Designing an antibody Fv against a ThiamineS protein

The target is a ThiamineS protein from Bacillota: MTIYLPTPLRRHAGGAREVEVSGSTIREVFTGLKENYPDLASQLWDDEADDLKKYLSVFLNDENVRNLQGPDTPVGEKDEISVIPAIAGGSR

The starting Fv, numbered sequentially along each chain, is: VH: QVQLVQSGAEVKKPGSSVKVSCEASGVTFKLYIYSWVRQAPGQGLEWMGGIFLGAGTINYAQKFQGRVTITADGLTSTVYMELSRLRSEDTAVYFCARIFLLRRDLDIGFDIWGQGTMVTVSA VL: DIQMTQSPSSLSASVGDRVTITCRASQSLDWGLNWYQQKPGKAPSLLIFSADKLQSGVPSRFSGSGSGTDFTLTISSLQPEDFATYYCQQADSLPWTFGQGTKVEIK

Co-folded model of the target and the binder:
């Protein structure tokens, strides 16, 4: 499945507008980023909280994962994941 | 065919409050940031604040902190802006505007604007 | 707050002219810069987002360029419907701020 990155985050993925990822839950997908995109992973995941960074909204297709099962939300291979800063104007 | 339809013009006295509505149609309401931007006669644009329902966040420009309240009703897809303790310099056209977060690009720009609501504050 | 300074404040031009409007931010922008067109009595409309990306439905005579602190809106061949006021706007940090506007008038 694909994670779409807003402009300010692309520098943490070599300028890519999107990254291809695998995993069966949001947790597995975002923690799995550490293998190939460690800088990006550090911007998106809070290891101490075992959760997404609190200032991010992560959408699975059209639904905010916090309105689903949070990090335990199931994901499929055709799903699209969007990372959107919770603060208007974007993350830096 | 997306529209933002605002409530009608208002004439208010100094010290009172005004509440302007902005109804969104034809969209998934929660994926957008809705902002209020005002324009005094013959002047430029001034961002007042915004709400992102999908993230549950509200932000206000410091200039308006304590006087402006932005709320939303997801059932009616309507955003509200209330400005209190009105003064003559609050006379302006008040626009609601939407930021469309393109899934693939995730870029920020006000792509849809309401028609504007004239608020006149006079003694 | 990020201050946005447009230049010029107004200009007079003829149909067919190449028009260039500049915008300077008081600090470097990551998201880039947006450009809006506003006609009298109307709401603004988005022309350019992220410095150089053309909004859907906007004619190709409009283009944006720049990065960091310095940005430019160009109209390659001015048309009668382009006489309007143009605003730049940063969406990099709150509060979002606009330039003071550039009025393009018929000569």
């Amino acid at each position: 499945m694909t994670i779409y990155l807003p402009t300010p985050l692309r520098r943490h993925a070599g300028g890519a507008r999107e990254v291809e990822v695998s995993g069966s839950t949001i947790r597995e997908v975002f923690t799995g980023l550490k293998e190939n995109y460690p800088d990006l992973a550090s911007q998106l995941w809070d290891d101490e909280a075992d959760d997404l960074k609190k200032y991010l909204s992560v959408f699975l297709n059209d639904e905010n994962v916090r309105n689903l099962q949070g990090p335990d939300t199931p994901v499929g291979e055709k799903d699209e994941i969007s990372v959107i800063p919770a603060i208007a104007g974007g993350s830096r | 065919q997306v529209q933002l339809v605002q409530s009608g013009a208002e004439v208010k006295k100094p010290g009172s409050s005004v509440k302007v509505s902005c109804e969104a149609s034809g969209v998934t309401f929660k994926l957008y940031i809705y902002s209020w931007v005002r324009q005094a006669p013959g002047q430029g644009l001034e961002w007042m604040g915004g709400i992102f329902l999908g993230a549950g966040t509200i932000n206000y420009a410091q200039k308006f902190q304590g006087r402006v309240t932005i709320t939303a009703d997801g059932l009616t897809s309507t955003v509200y802006m209330e400005l209190s303790r009105l003064r003559s310099e609050d006379t302006a056209v008040y626009f609601c505007a939407r930021i469309f977060l393109l899934r693939r690009d995730l870029d920020i720009g006000f792509d849809i604007w309401g028609q504007g609501t004239m608020v006149t504050v006079s003694a | 707050d990020i201050q946005m300074t447009q230049s010029p404040s107004s200009l007079s031009a003829s149909v067919g002219d190449r028009v260039t409007i500049t915008c300077r931010a008081s600090q470097s922008l990551d998201w880039g810069l947006n450009w809006y067109q506003q006609k009298p009595g109307k709401a603004p409309s988005l022309l350019i987002f992220s410095a150089d990306k053309l909004q859907s439905g906007v004619p190709s005579r409009f283009s944006g360029s720049g990065s960091g602190t310095d940005f430019t809106l160009t109209i390659s061949s001015l048309q009668p419907e382009d006489f309007a006021t143009y605003y730049c706007q940063q969406a990099d940090s709150l509060p979002w701020t606009f330039g003071q506007g550039t009025k393009v008038e018929i000569k």

Every structure and every effect on binding described here comes from computation rather than experiment.

For the variant with VH Gly54 to Glu and VH Arg104 to Lys, we'd expect weaker binding than for the starting Fv, our initial working design. Originally, the VH Gly54 backbone hydrogen-bonds to target Asn64, and VH Arg104 rests against target Tyr4. Lysine lacks arginine's flat guanidinium group, which suits aromatic neighbours, but the variant cannot be placed reliably and neither mutation can be singled out.

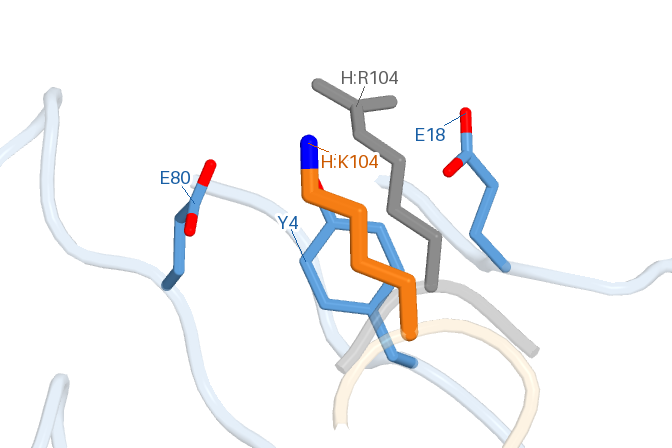
VH Arg104 to Lys near target Tyr4, Glu18 and Glu80, with the old side chain gray, the new one orange and target residues blue. In every panel, a dashed line is a polar contact in that particular model; a bond that most other predictions lack is treated as absent in the text.

For the VL Asp92 to Ser variant, predicted affinity declines. The aspartate only grazes target Gly89, yet without it no dependable binding arrangement emerges. So faint a contact does not explain the loss.

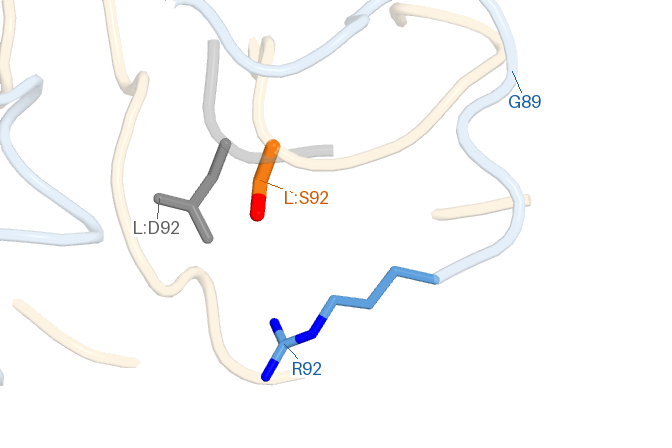
VL Asp92 to Ser, with target Gly89 and Arg92.

With VH Leu31 to Tyr, Phe52 to Val and Asn59 to Arg, the modelled interaction is undermined. In the working design, VH Leu31 lies against target Phe59 and Asp62, VH Phe52 covers target Phe59 and Ile84, and VH Asn59 brushes target Ile87. Valine may cover the two hydrophobic strand residues less well, though the new contacts are uncertain.

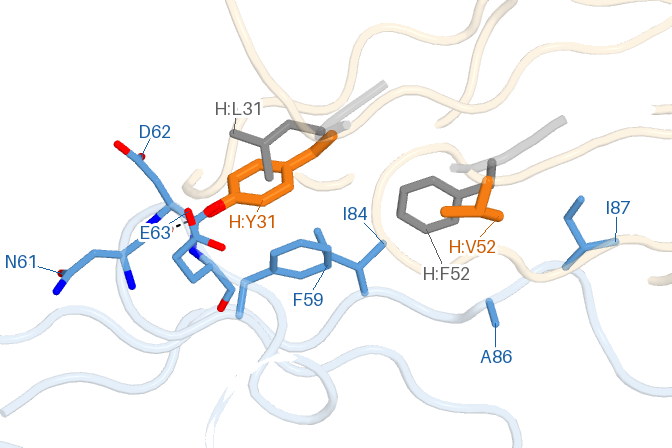
VH Phe52 to Val and Leu31 to Tyr, around target Phe59, Asp62 and Ile84.

Under VH Gly54 to Ser, VH Ala55 to Leu and VL Asp92 to Ser, the interface is expected to weaken. VH Ala55 lightly meets target Ser57 and Asn64, and the variant has no trustworthy pose to compare. The VL mutation, already unfavorable alone, could be explanation enough.

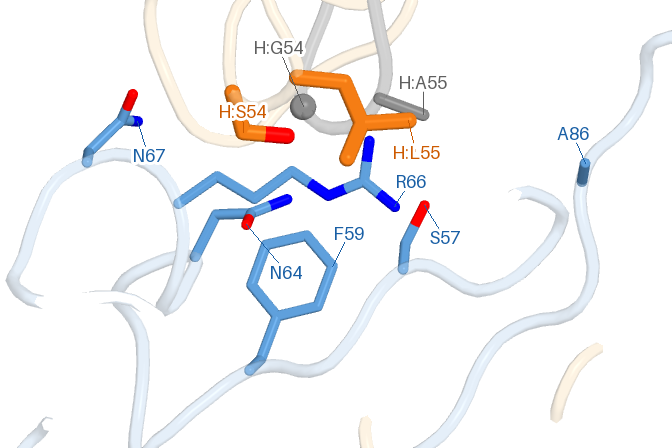
VH Gly54 to Ser and Ala55 to Leu, near target Ser57, Phe59 and Asn64.

When you put VH Ala55 to Leu and VH Arg103 to His into the binder, predicted affinity falls. VH Arg103 forms salt bridges with target Asp62 and Glu80 and hydrogen-bonds to the backbone of target Asn61. A shorter, mostly neutral histidine probably cannot do the same, but the variant's placement is unresolved and the leucine may share the blame.

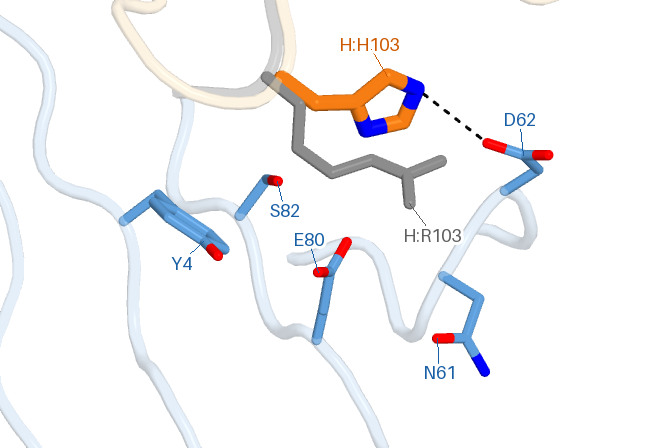
VH Arg103 to His, with target Asn61, Asp62 and Glu80.

The variant combining VH Gly54 to Glu, Asn59 to Thr and Leu101 to Tyr with VL Asp30 to Glu underperforms the working design in computed binding. Beforehand, VH Leu101 sits on target Ile84 and VL Asp30 pairs with target Arg11. Afterwards there is no reliable geometry from which to read a cause. The starting Fv remains the working design.

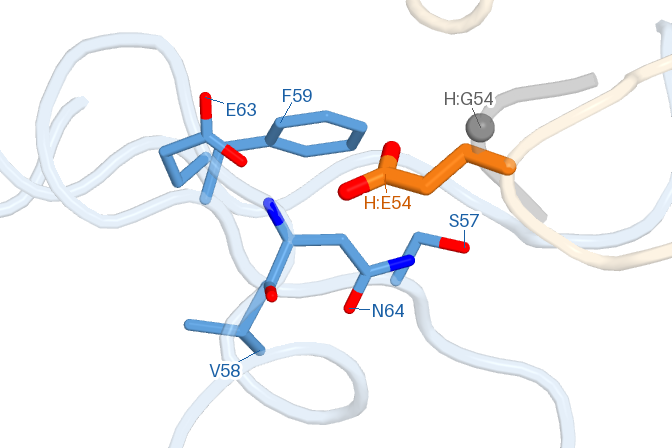
VH Gly54 to Glu, laid onto the earlier design's pose near target Ser57, Phe59 and Asn64.

For the variant with VL Leu29 to Ile, Trp31 to Lys and Leu94 to Thr, we'd expect far stronger binding, and it becomes the working design. VL Trp31 lay across target Pro6, Thr7, Pro8 and Gly89, whereas the lysine just reaches Thr7. VL Thr94 keeps the leucine's contact with target Ile87, and VL Ile29 newly grazes target Arg11.

The whole Fv also shifts. VH Asn59 gains a hydrogen bond to the target Ile87 backbone and contact with target Ala88, and VH Leu101 reaches target Pro85. The losses include the salt bridge from VH Lys30 to target Glu63. The benefit plausibly comes from this reseating, which cannot be assigned to one mutation.

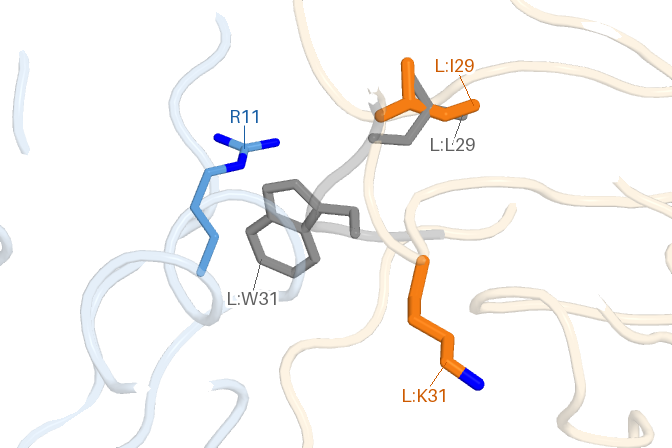
VL Trp31 to Lys and Leu29 to Ile near target Arg11, with the old binder laid onto the new pose.

For the VH Gly54 to Ala variant, computed affinity declines, so glycine stays. Alanine keeps the backbone hydrogen bond to target Asn64 and adds packing against target Phe59. However, VH Leu101, VH Arg103 and VL Trp96 lose their packing against target Pro85, Glu80 and Ile87, respectively. In this setting, the local gain seems to cost more elsewhere.

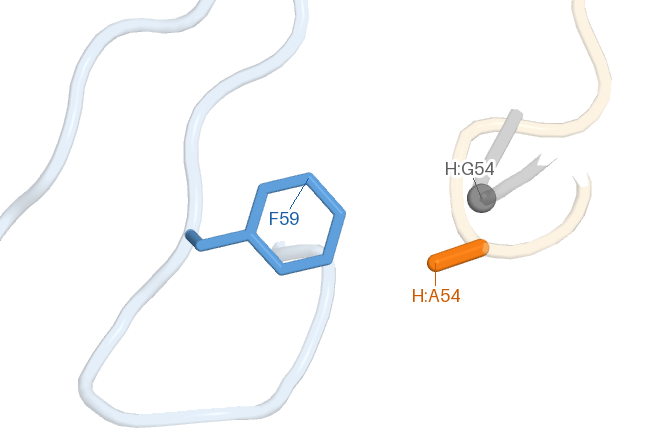
VH Gly54 to Ala beside target Phe59.

Due to VL Ser93 to Leu, the predicted interaction is reinforced, and the mutation is carried forward. Neither side chain touches the target consistently, so the contacts leave this gain unexplained.

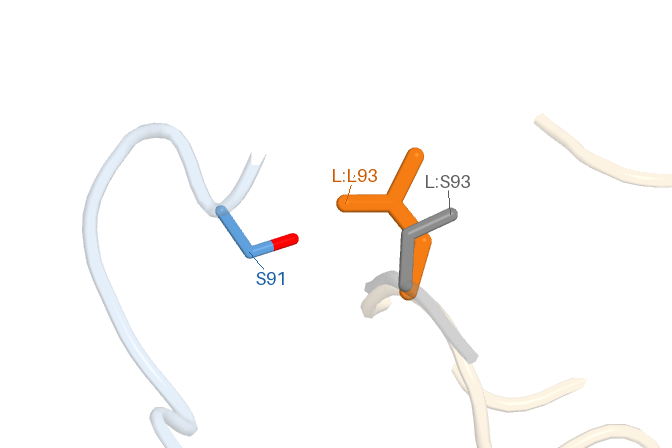
VL Ser93 to Leu, with target Ser91.

Under VH Tyr32 to Gln and Ile108 to Leu, the modelled interface becomes stronger, and both are kept. VH residue 32 has no lasting target contact in either form, while VH Leu108 meets target Pro8 and Pro85 as the isoleucine did. VH Leu106 gains a main-chain hydrogen bond with the target Thr7 backbone, although VH Leu101 leaves target Pro85. A better-seated CDR-H3 may account for the result.

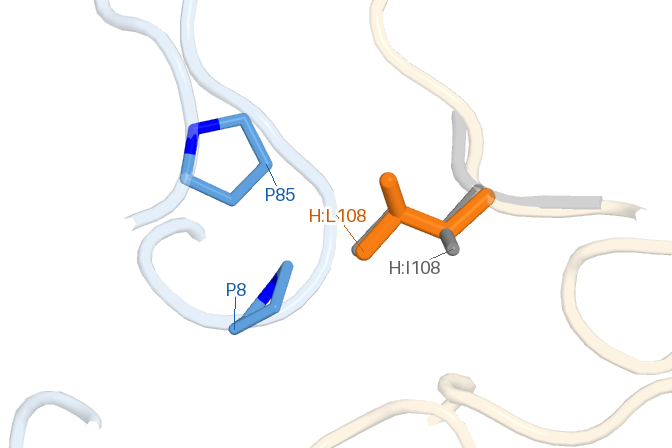
VH Ile108 to Leu, with target Pro8 and Pro85.

When you put VH Leu31 to Phe, Gly54 to Ala and Leu102 to Thr into the binder along with VL Asp30 to Phe, predicted affinity rises. All four join the working design. VL Phe30 gives up the salt bridge to target Arg11 and lies against target Arg10, Arg11 and Gly15, a reminder that arginines offer packing surface as well as charge. VH Phe31 retains the leucine's contacts with target Phe59 and Ile84, and VH residue 102 still makes no stable contact.

VH Ala54 packs against target Phe59, where the glycine by now only skimmed Phe59 and Asn64. Because this alanine was unfavorable alone, either its setting has changed or its companions outweigh it. Elsewhere, a like-charge approach between VL Lys53 and target Arg17 disappears, as does the contact of VH Leu108 with target Pro85.

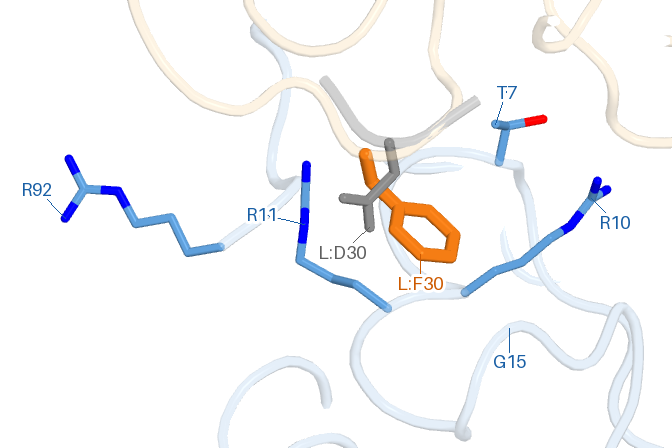
VL Asp30 to Phe, with target Arg10, Arg11 and Gly15.

The VH Asn59 to Trp variant parallels the working design in predicted binding and is not adopted. Tryptophan still touches target Ile87 but loses the hydrogen bond to its backbone and the contact with target Ala88. VH Leu108 regains target Pro85, which may offset this.

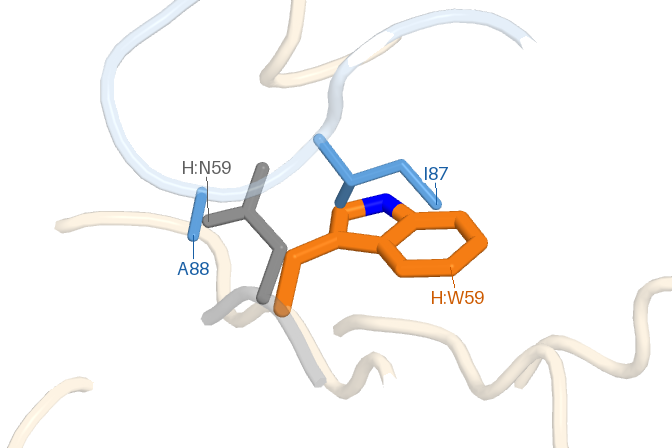
VH Asn59 to Trp, with target Ile87 and Ala88.

For the VL Leu93 to Val variant, we'd expect binding on par with the working design's, so leucine stays. Valine settles against target Ser91, where leucine had no regular partner. An added contact need not bring a predicted gain.

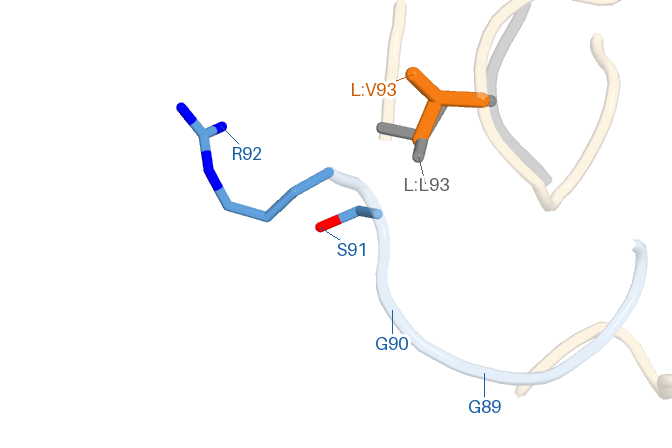
VL Leu93 to Val, with target Gly89 through Arg92.

For the variant with VH Thr57 to Ser and Arg103 to Glu, modelled affinity declines, and neither is kept. Glutamate preserves the contact with target Asn61 and the backbone hydrogen bond to target Ser82, but forfeits the salt bridges to target Asp62 and Glu80 and puts negative charge beside Asp62. This reversal is the likelier cause, although VH residue 57 also changes partners, from grazing target Ala86 and Ile87 to resting on Ala88.

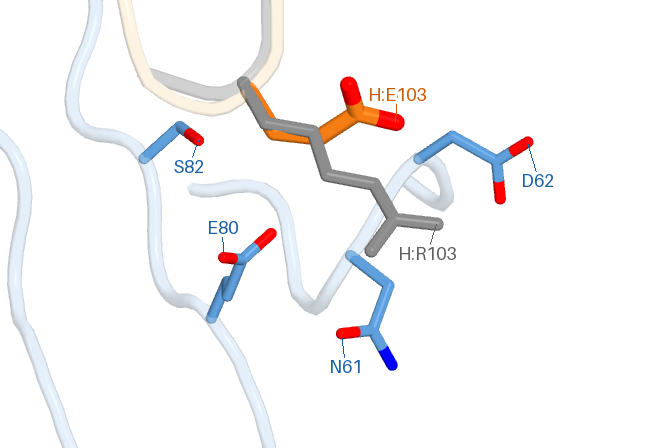
VH Arg103 to Glu, with target Asn61, Asp62, Glu80 and Ser82.

With VH Ala55 to Val, VH Leu101 to Phe and VL Ser50 to Ala, the computed interaction is undermined, and the working design stands. The valine firms up contact with target Phe59, and the phenylalanine extends from target Ile84 to Pro85. But VL Ala50 has no hydroxyl to bond to target Thr7, VH Arg104 loses its hydrogen bond to target Tyr4, and VH Ala54 comes off target Phe59. The added packing apparently fails to repay these losses.

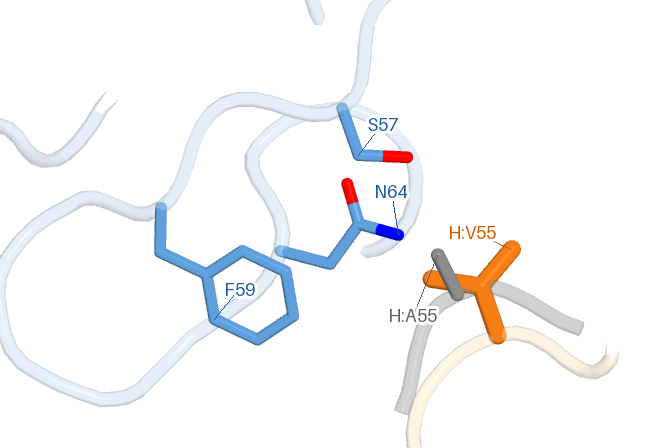
VH Ala55 to Val, with target Ser57, Phe59 and Asn64.

Under VL Phe30 to Trp and Lys31 to Trp, the interface is predicted to become neither stronger nor weaker, and the pair is set aside. Of the phenylalanine's partners, VL Trp30 keeps only target Arg11, while VL residue 31 goes from brushing target Thr7 to covering Arg11 and Gly15. The two rings seem mostly to share a surface that one already served.

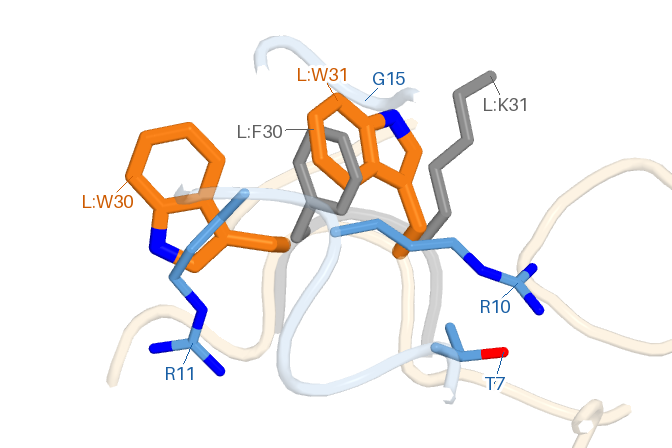
VL Phe30 to Trp and Lys31 to Trp, with target Thr7, Arg10, Arg11 and Gly15.

The best design overall is predicted to bind far better than the start, with a confidently modelled interface. It carries VH Phe31, Gln32, Ala54, Thr102 and Leu108, together with VL Ile29, Phe30, Lys31, Leu93 and Thr94.

Its sequence is: VH: QVQLVQSGAEVKKPGSSVKVSCEASGVTFKFQIYSWVRQAPGQGLEWMGGIFLAAGTINYAQKFQGRVTITADGLTSTVYMELSRLRSEDTAVYFCARIFLTRRDLDLGFDIWGQGTMVTVSA VL: DIQMTQSPSSLSASVGDRVTITCRASQSIFKGLNWYQQKPGKAPSLLIFSADKLQSGVPSRFSGSGSGTDFTLTISSLQPEDFATYYCQQADLTPWTFGQGTKVEIK

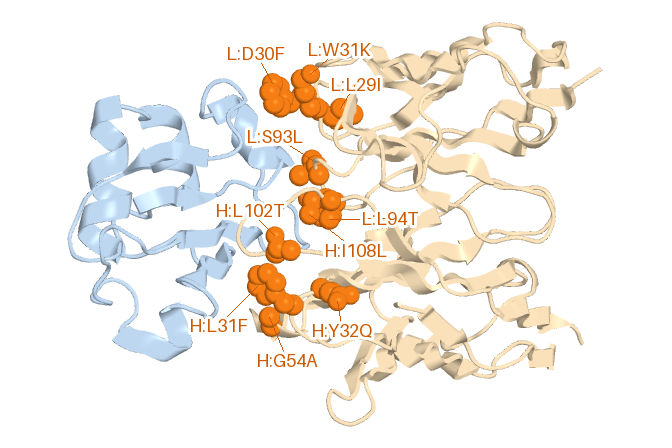
The final complex, with the target pale blue, the binder pale orange and side chains that differ from the start as orange spheres.

The predictions favor hydrophobic cover for target Phe59 and Ile84, supplied by VH Phe31, Phe52 and Leu101, with a small residue at VH 54. They also favor leucines at VH 106 and 108 along target Tyr4 to Pro8, and an aromatic ring at VL 30 against target Arg10 and Arg11. At target Ile87, VH Asn59 and VL Thr94 bond to the backbone while VL Trp96 adds packing, though tryptophan is tolerated at VH 59.

Around these patches, the favored design matches charges and hydrogen bonds. VH Arg103 meets target Asp62 and Glu80, and VH Arg104 meets target Glu80 and Tyr4. VH Asp105, VH Asp107 and VL Asp92 face the target's basic patch of Arg10, Arg11 and Arg17, and VL Ser50 offers a hydroxyl to target Thr7.

The predictions disfavor serine at VL 92. Less certainly, since these mutations came in groups, they argue against removing the positive charge at VH 103, shrinking VH Phe52, adding bulk at VH 55 or 101, and trading hydrogen bonds for extra hydrophobic contact.